# Redesigning a minibinder for a MoaD/ThiS family protein

The target is a MoaD/ThiS family protein from Chloroflexota.

Target sequence: MKITLHTILGIKEVIGQRLTEIELPHGSTVEDFLTYMRKRWGNKLSTRLFHPDGGAVLPYVRIMVNGQTIDFLEGLETPLKEGDEVLILPPASGG

Starting binder sequence: NEADASEEDKKLMAEADAIFLEFLRGIADAAKKLDDKGLEKYIAKSARANIGTVASLLKRVKNPSYKRRIASFLGLFRMLAKLEENQ

Predicted starting complex, target first:
């Protein structure tokens, strides 16, 4: 299934494109989407979104699916479907 | 625990949640219309506009779980308000 990543702020700086497509197996979740991103863009992305030990998503990162925050869905276990748009709000400082 | 929250705390939490949802929806909408520079300005201005209200809600809520959630919103707004200052 094809998922659109809408990049802004520090994520756009790494990826270089406002919109990019990610293909994932059917039944993939937001967590699987984040795992893909870590593998695809490596350390350039990881320093903006993930704890340095390679573990959890950093505080204040917010993830939206079709304009709705996963905080009010199923969190990282939120299922994705064909044509979903994911927007990730990274921490503000380039840090 | 949310089950222990007073009716006042539930109302305060609902108000904080509504502010947070509208803020994020605004970013998603603005991202469709604004370039990178305009979006950064929009996000900073929108976040700054919410700091006072959310700080007041945090001060008034007593339920520990709600307090942590509202504090998280406030921290995010303060961080994003700095986007203009860091350019």
């Amino acid at each position: 299934m094809k998922i659109t990543l809408h990049t802004i702020l520090g994520i756009k700086e790494v990826i270089g494109q406002r919109l990019t497509e990610i293909e994932l197996p059917h039944g993939s979740t937001v967590e699987d989407f984040l795992t893909y991103m870590r593998k695809r863009w490596g350390n350039k992305l990881s320093t903006r979104l993930f704890h340095p030990d390679g573990g959890a998503v950093l505080p204040y990162v917010r993830i939206m699916v079709n304009g709705q925050t996963i905080d009010f869905l199923e969190g990282l276990e939120t299922p994705l479907k064909e044509g979903d748009e994911v927007l990730i709000l990274p921490p503000a400082s380039g840090g | 625990n949310e089950a222990d929250a007073s009716e006042e705390d539930k109302k305060l939490m609902a108000e904080a949640d509504a502010i947070f949802l509208e803020f994020l929806r605004g970013i998603a909408d603005a991202a469709k219309k604004l370039d990178d520079k305009g979006l950064e300005k929009y996000i900073a201005k929108s976040a700054r506009a919410n700091i006072g209200t959310v700080a007041s809600l945090l001060k008034r809520v007593k339920n520990p779980s709600y307090k942590r959630r509202i504090a998280s919103f406030l921290g995010l707004f303060r961080m994003l308000a700095k986007l203009e200052e860091n350019q």

Nothing here is measured at the bench: all structures and changes in binding are computed predictions.

## 1. Ala28Trp

What does Ala28Trp do in the binder's first helix? The design is predicted to bind far more tightly and becomes the best design so far. Alanine only grazes target Gly67 and Leu87, whereas tryptophan lies against both and reaches Met64, Asn66 and Glu85. Its broad ring probably buries surface that a methyl group leaves open. Binder Lys32 also gains contact with target His6 and a salt bridge to Glu85.

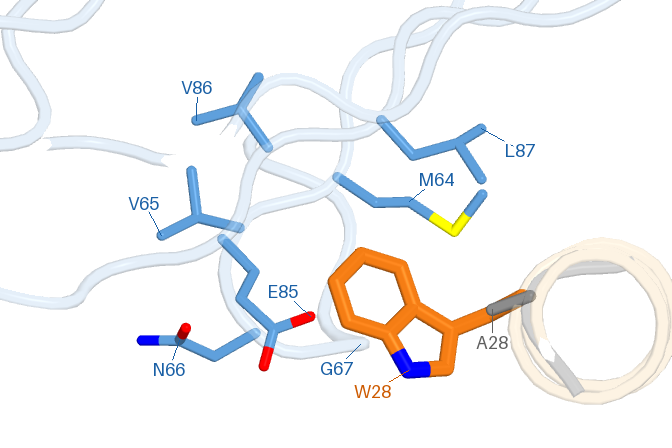
Ala28Trp beside target Met64, Asn66, Gly67, Glu85 and Leu87, with the old side chain gray, the new one orange and target residues blue. Each close-up shows one of several predicted models, with close polar atoms joined by dashes; the text counts only contacts that most of the models share.

## 2. Leu21Met, Leu24Val and Leu76Phe

How do the hydrophobic exchanges Leu21Met, Leu24Val and Leu76Phe fare? Predicted binding is much weaker, so they are dropped. Methionine keeps the contact with target Phe72, but the shorter valine loses target Arg62 and Thr69, retaining only Met64. In the third helix, phenylalanine trades target Tyr60 for Arg62 and Leu89. Lost reach at binder position 24 may contribute, though this step cannot separate the substitutions.

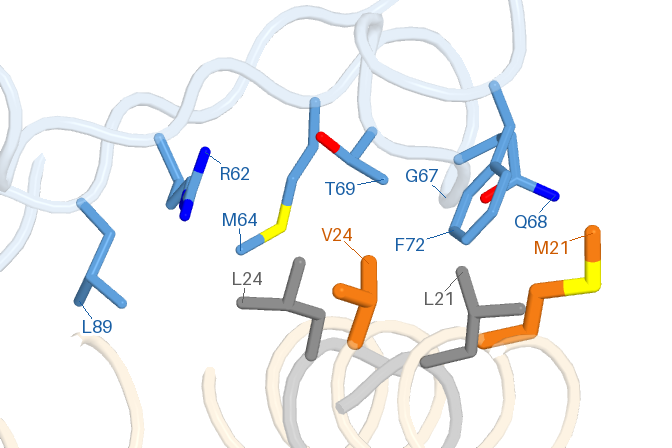
Leu24Val and Leu21Met near target Arg62, Met64, Thr69 and Phe72.

## 3. Ile27Met and Met79Trp

What follows from Ile27Met with Met79Trp? This pair is predicted to bind far more weakly and is set aside. Binder residue 27 still meets target Leu89, while tryptophan keeps target Tyr60 and Ala92 but loses Pro91. Binder Leu24 and Ile43 also part from target Arg62 and Leu9, respectively, suggesting that the new shapes disturb the wider fit.

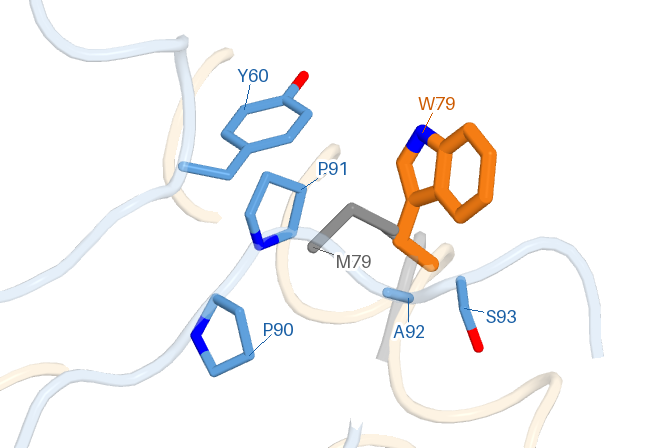
Met79Trp with target Tyr60, Pro91 and Ala92.

## 4. Trp28Thr and Leu76Arg

What happens with two polar replacements, Trp28Thr and Leu76Arg? The result is expected to bind much more weakly, and neither stays. Threonine touches only Gly67 of the target patch that tryptophan covers. Arginine remains against target Tyr60 and adds a hydrogen bond to its backbone, but binder Met79 loses target Tyr60 and Pro91. Given step 1, removing the ring is a likely cost, though arginine may add its own.

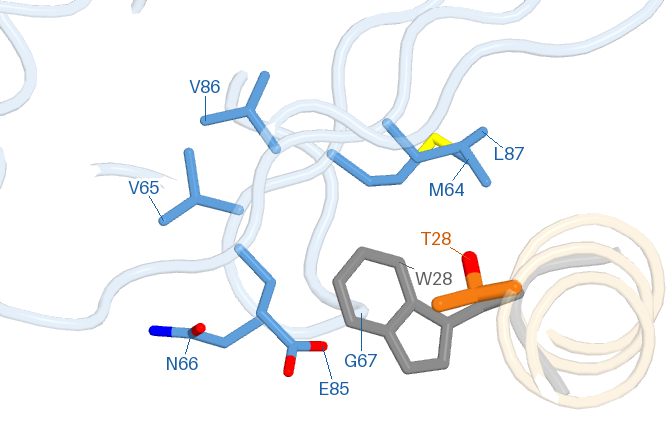
Trp28Thr facing target Met64, Gly67, Glu85 and Leu87.

## 5. Phe20Glu and Ser72Asn

How does the binder respond to Phe20Glu and Ser72Asn? It is predicted to bind more tightly, and both join Trp28 in the best design so far. In the first helix, glutamate preserves phenylalanine's contact with target Arg62 and adds a salt bridge, despite the nearby negative charge of target Asp71.

In the third helix, serine only brushes target Tyr60 and Arg62. Asparagine rests against Tyr60 and hydrogen-bonds to Arg62 and the backbone of target Pro59. Better polar pairing around the arginine plausibly explains the gain, which belongs to the two substitutions jointly.

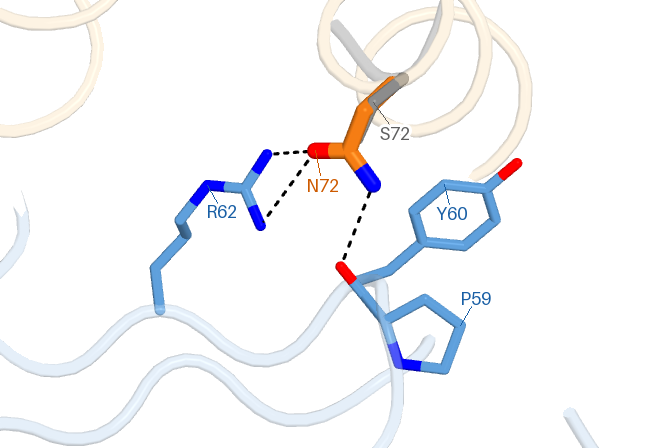
Ser72Asn beside target Pro59, Tyr60 and Arg62.

## 6. Leu76Val

Does Leu76Val alone make a difference? Predicted binding is about the same, so leucine stays. The smaller valine keeps target Tyr60 and gives up Arg62, while binder Leu80 picks up target Leu89. Leucine's extra length appears dispensable here.

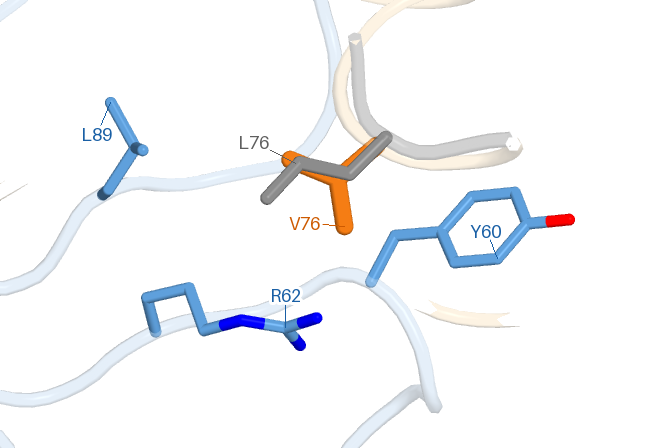
Leu76Val near target Tyr60, Arg62 and Leu89.

## 7. Ile27Phe and Asp36Leu

What comes of combining Ile27Phe and Asp36Leu? The design is predicted to bind far more weakly and is discarded. Phenylalanine extends the contact with target Leu89 to Ile8 and Leu87. In the second helix, however, leucine cannot replace aspartate's salt bridges to target Lys12 and Arg18. Lost charge pairing, crowding by the ring, or both could be responsible.

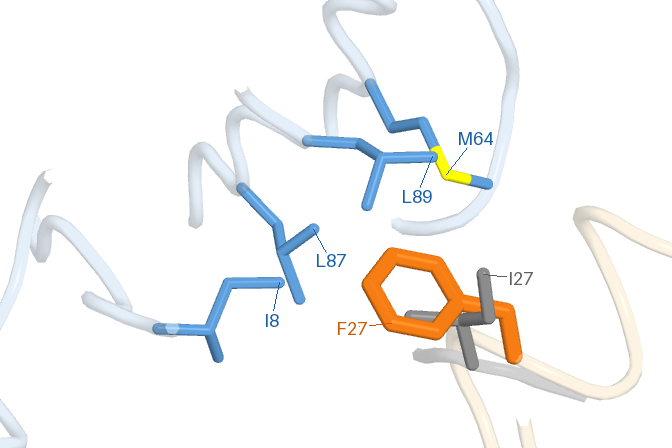
Ile27Phe among target Ile8, Met64, Leu87 and Leu89.

## 8. Leu21Ala, Lys32Gln and Leu76Val

Where do Leu21Ala, Lys32Gln and Leu76Val lead? They leave predicted binding essentially unchanged and are not carried forward. Alanine still touches target Phe72, and valine still touches target Tyr60. Glutamine forfeits lysine's salt bridge to target Glu85, while binder Arg25 gains contact with target Gly67. That bridge may matter little, or the other changes may offset its loss.

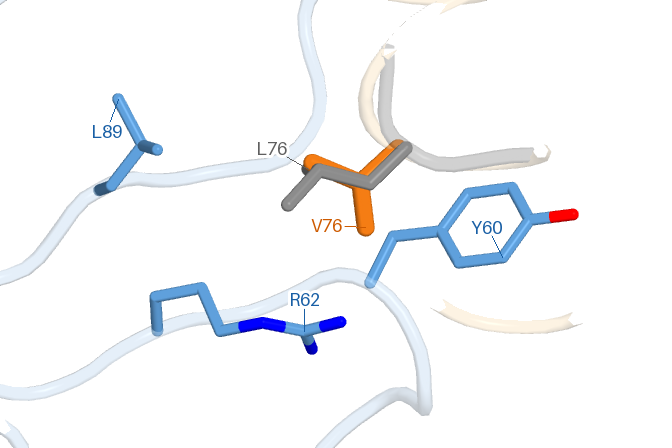
Leu76Val with target Tyr60, Arg62 and Leu89.

## 9. Leu21Arg, Leu24Asp and Ala31Asp

What if the first helix takes on charges through Leu21Arg, Leu24Asp and Ala31Asp? Much weaker binding is predicted, and the best design so far stands. Arginine keeps target Phe72. Binder Asp24 forms a salt bridge with target Arg62 but loses Thr69, while binder Asp31 adds a salt bridge to target Arg18 and a hydrogen bond to His6.

Meanwhile, binder Ile27, Trp28 and Ile43 lose target Leu89, Met64 and Leu9, respectively. The new polar bonds may not repay this lost packing and the cost of stripping water from charged groups.

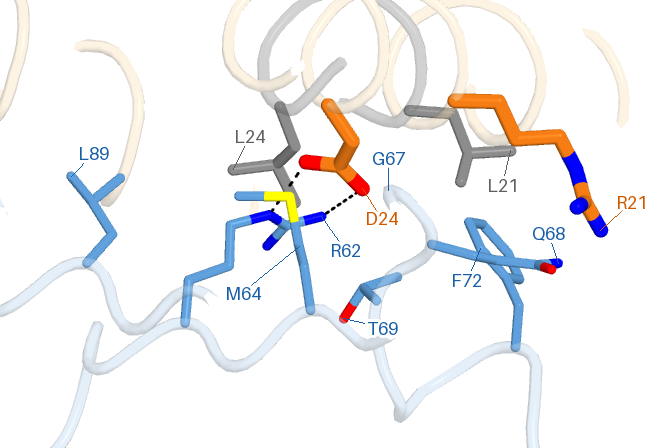
Leu24Asp and Leu21Arg near target Arg62, Met64, Thr69 and Phe72.

## 10. Leu24Phe, Ile27Leu and Met79Ile

How do Leu24Phe, Ile27Leu and Met79Ile affect the design? It is predicted to bind far more weakly, so none is kept. Binder residues 24 and 27 retain their partners, but isoleucine at 79 misses target Pro91. Binder Asn72 also loses its hydrogen bond to target Pro59, and binder Ile43 leaves target Leu9. All the replacements are hydrophobic, which suggests that shape matters too.

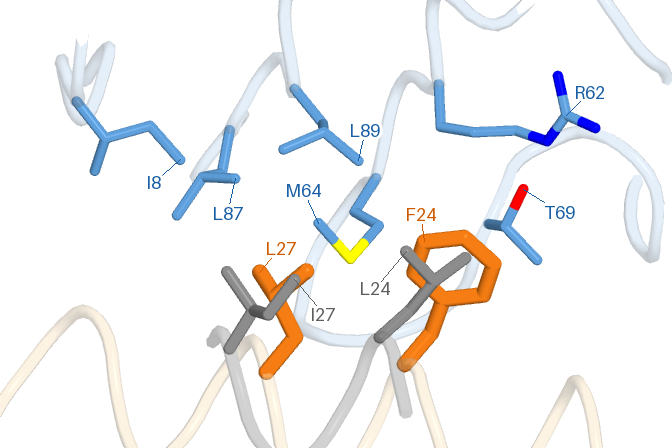
Leu24Phe and Ile27Leu beside target Arg62, Met64, Thr69 and Leu89.

## 11. Asp17Glu and Leu83Asp

What is the effect of Asp17Glu with Leu83Asp? The pair is predicted to bind more weakly and is left behind. Glutamate loses aspartate's contact with target Phe72. Late in the third helix, the new aspartate keeps target Ala92 but loses Leu9, a nonpolar neighbour better suited to leucine. Either loss could contribute.

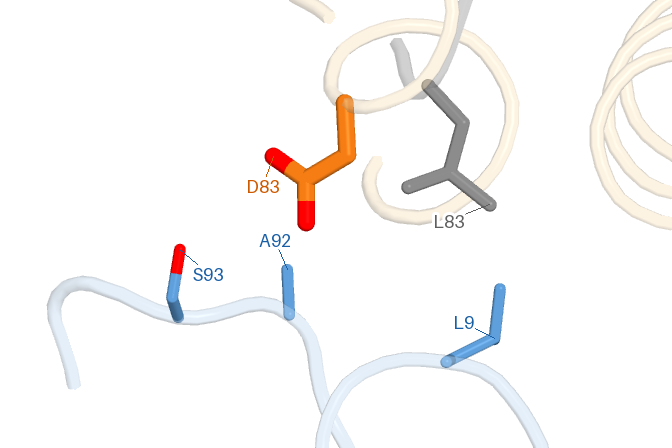
Leu83Asp with target Leu9, Ala92 and Ser93.

## 12. Asp17Ile, Asp36Trp and Gly75Ile

What do the larger side chains of Asp17Ile, Asp36Trp and Gly75Ile bring? Modelled binding is weaker, and they are not adopted. Binder Ile17 keeps target Phe72, and binder Ile75 settles against target Tyr60, which glycine scarcely reaches. Tryptophan spreads over target Lys12, Gly16, Gln17 and Arg18 and hydrogen-bonds to the Thr7 backbone, but aspartate's salt bridges disappear. As in step 7, their loss may be costly, even though binder Glu40 now pairs with target Lys12.

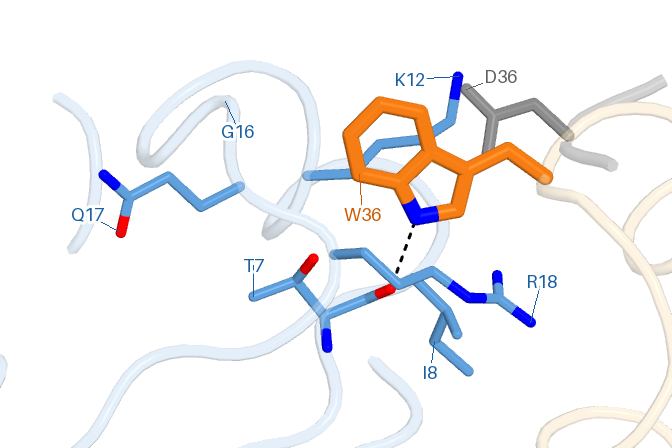
Asp36Trp beside target Thr7, Lys12, Gly16, Gln17 and Arg18.

## 13. Ile43Tyr

How does Ile43Tyr play out in the second helix? This variant is predicted to bind much more weakly, so isoleucine remains. Tyrosine meets target Ile8 instead of Leu9, and binder Ile27 loses target Leu89. The long ring with its polar tip probably fits poorly where the compact isoleucine sits.

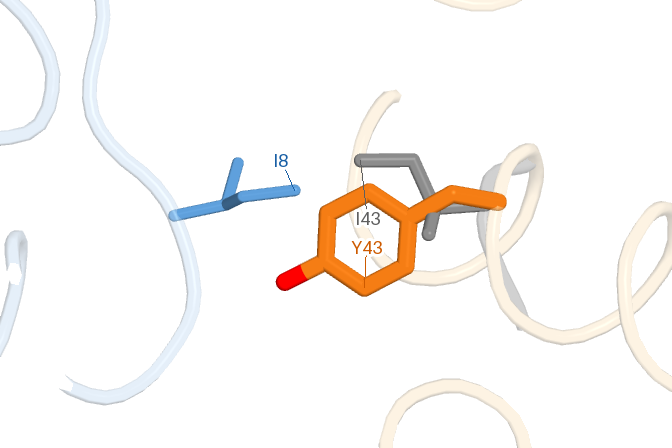
Ile43Tyr near target Ile8, with the old binder overlaid on the new pose.

## 14. Leu24Phe, Glu40Phe and Leu76Arg

What results from Leu24Phe, Glu40Phe and Leu76Arg together? Predicted binding weakens sharply, and all are dropped. Binder residue 24 exchanges target Thr69 for Leu89, which binder Ile27 no longer touches. Binder Phe40 meets target Leu9 as glutamate does, but binder Ile43 loses that contact. Arginine leaves target Tyr60 and brings positive charge close to target Arg62. Crowding and repulsion are both plausible causes.

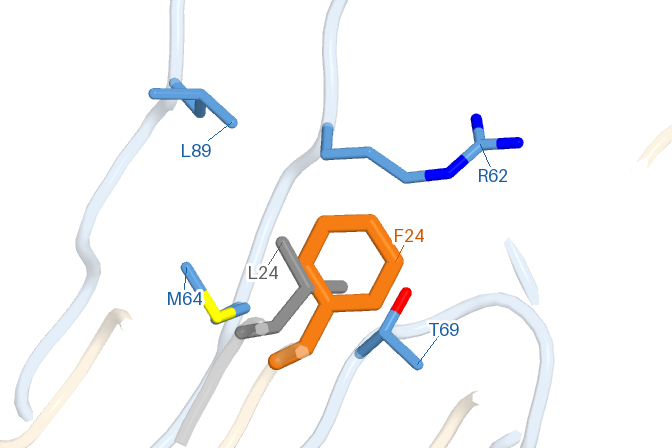
Leu24Phe among target Arg62, Met64, Thr69 and Leu89.

## 15. Glu84Thr

Does Glu84Thr, near the binder's C-terminus, matter? The design is predicted to bind about as tightly as before, and glutamate is retained. Neither side chain makes lasting contact with the target, which fits the neutral outcome.

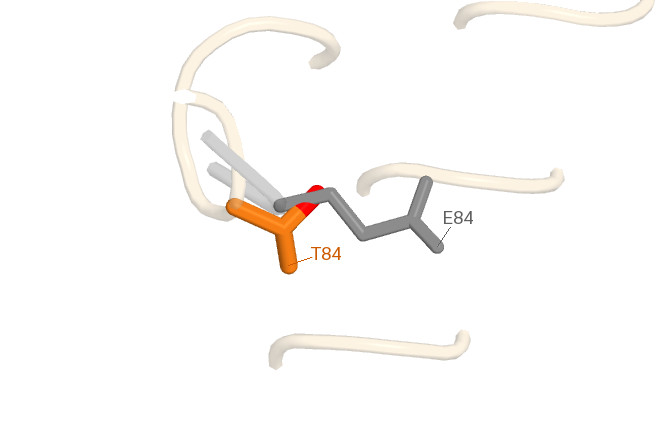
Glu84Thr, with no target residue near enough to draw.

## 16. Leu21Ala, Phe73Gln and Leu76Val

What happens when Leu21Ala and Leu76Val come with Phe73Gln? This combination is predicted to bind more tightly and becomes the best design so far. Alanine keeps target Phe72, valine keeps target Tyr60 while releasing Arg62, and binder Leu80 gains target Leu89.

The neutral results of steps 6 and 8 hint that glutamine contributes, but it is not tested alone. Binder residue 73 only skims target Arg62 before and after, so the contacts do not explain the gain.

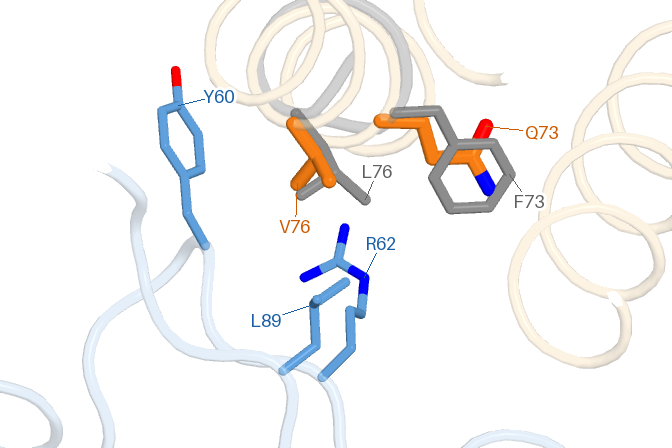
Leu76Val and Phe73Gln near target Tyr60, Arg62 and Leu89.

## 17. Leu24Ala

What does Leu24Ala do on its own? The binder is predicted to bind far more weakly, so leucine is kept. Alanine still touches target Met64 but no longer reaches Arg62. Binder Trp28, Ile43 and Leu80 also lose target Met64, Leu9 and Leu89, respectively, although other contacts form. Leucine seems to help seat the whole interface, consistent with the setbacks in combinations containing valine, aspartate or phenylalanine here.

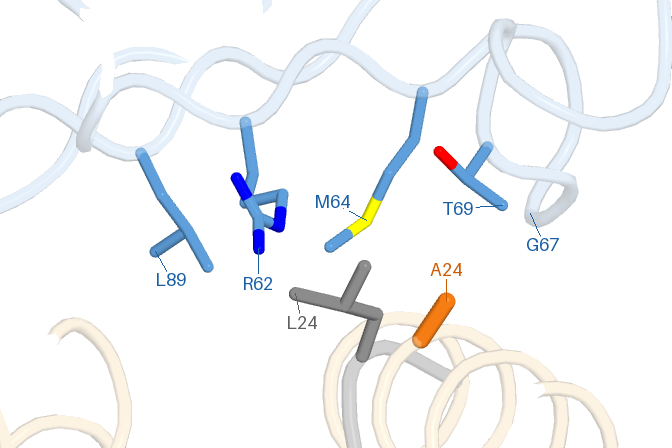
Leu24Ala beside target Arg62, Met64, Thr69 and Leu89.

## The resulting design

The best design overall comes from step 16. It carries Phe20Glu, Leu21Ala, Ala28Trp, Ser72Asn, Phe73Gln and Leu76Val, and is predicted to bind far more tightly than the starting binder.

Final binder sequence: NEADASEEDKKLMAEADAIEAEFLRGIWDAAKKLDDKGLEKYIAKSARANIGTVASLLKRVKNPSYKRRIANQLGVFRMLAKLEENQ

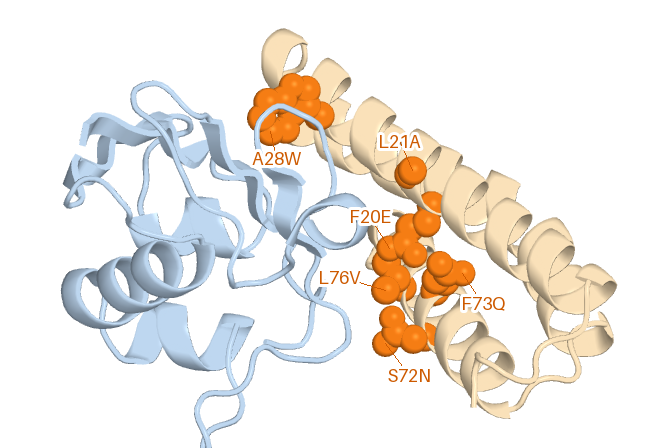
The final complex, with the target pale blue, the binder pale orange and side chains that differ from the start as orange spheres.

## What this target wants from a binder

The predictions favor a closely fitted hydrophobic centre. Single substitutions give the clearest support for a broad aromatic ring at binder position 28, over target Met64, Gly67 and Leu87; leucine at 24, against target Arg62 and Met64; and a compact aliphatic residue such as isoleucine at 43, against target Leu9. Combined substitutions also suggest keeping binder Ile27, Met79 and Leu83 as nonpolar partners for target Leu89, Pro91 and Leu9, respectively.

Around this centre, the favored designs complement the target's positive charges. Binder Glu20 and Asn72 engage target Arg62, and binder Asp36 pairs with target Lys12 and Arg18, though none of these is tested in isolation. Small side chains suffice at binder positions 21 and 76, and do best alongside Gln73.

The predictions argue against shrinking binder residues 24 or 28 and against tyrosine at 43. Less directly, they discourage an aromatic ring or a charge at 24, arginine at 76 and removal of the acid at 36. Extra contacts or salt bridges are no guarantee of tighter predicted binding when the existing fit is disturbed.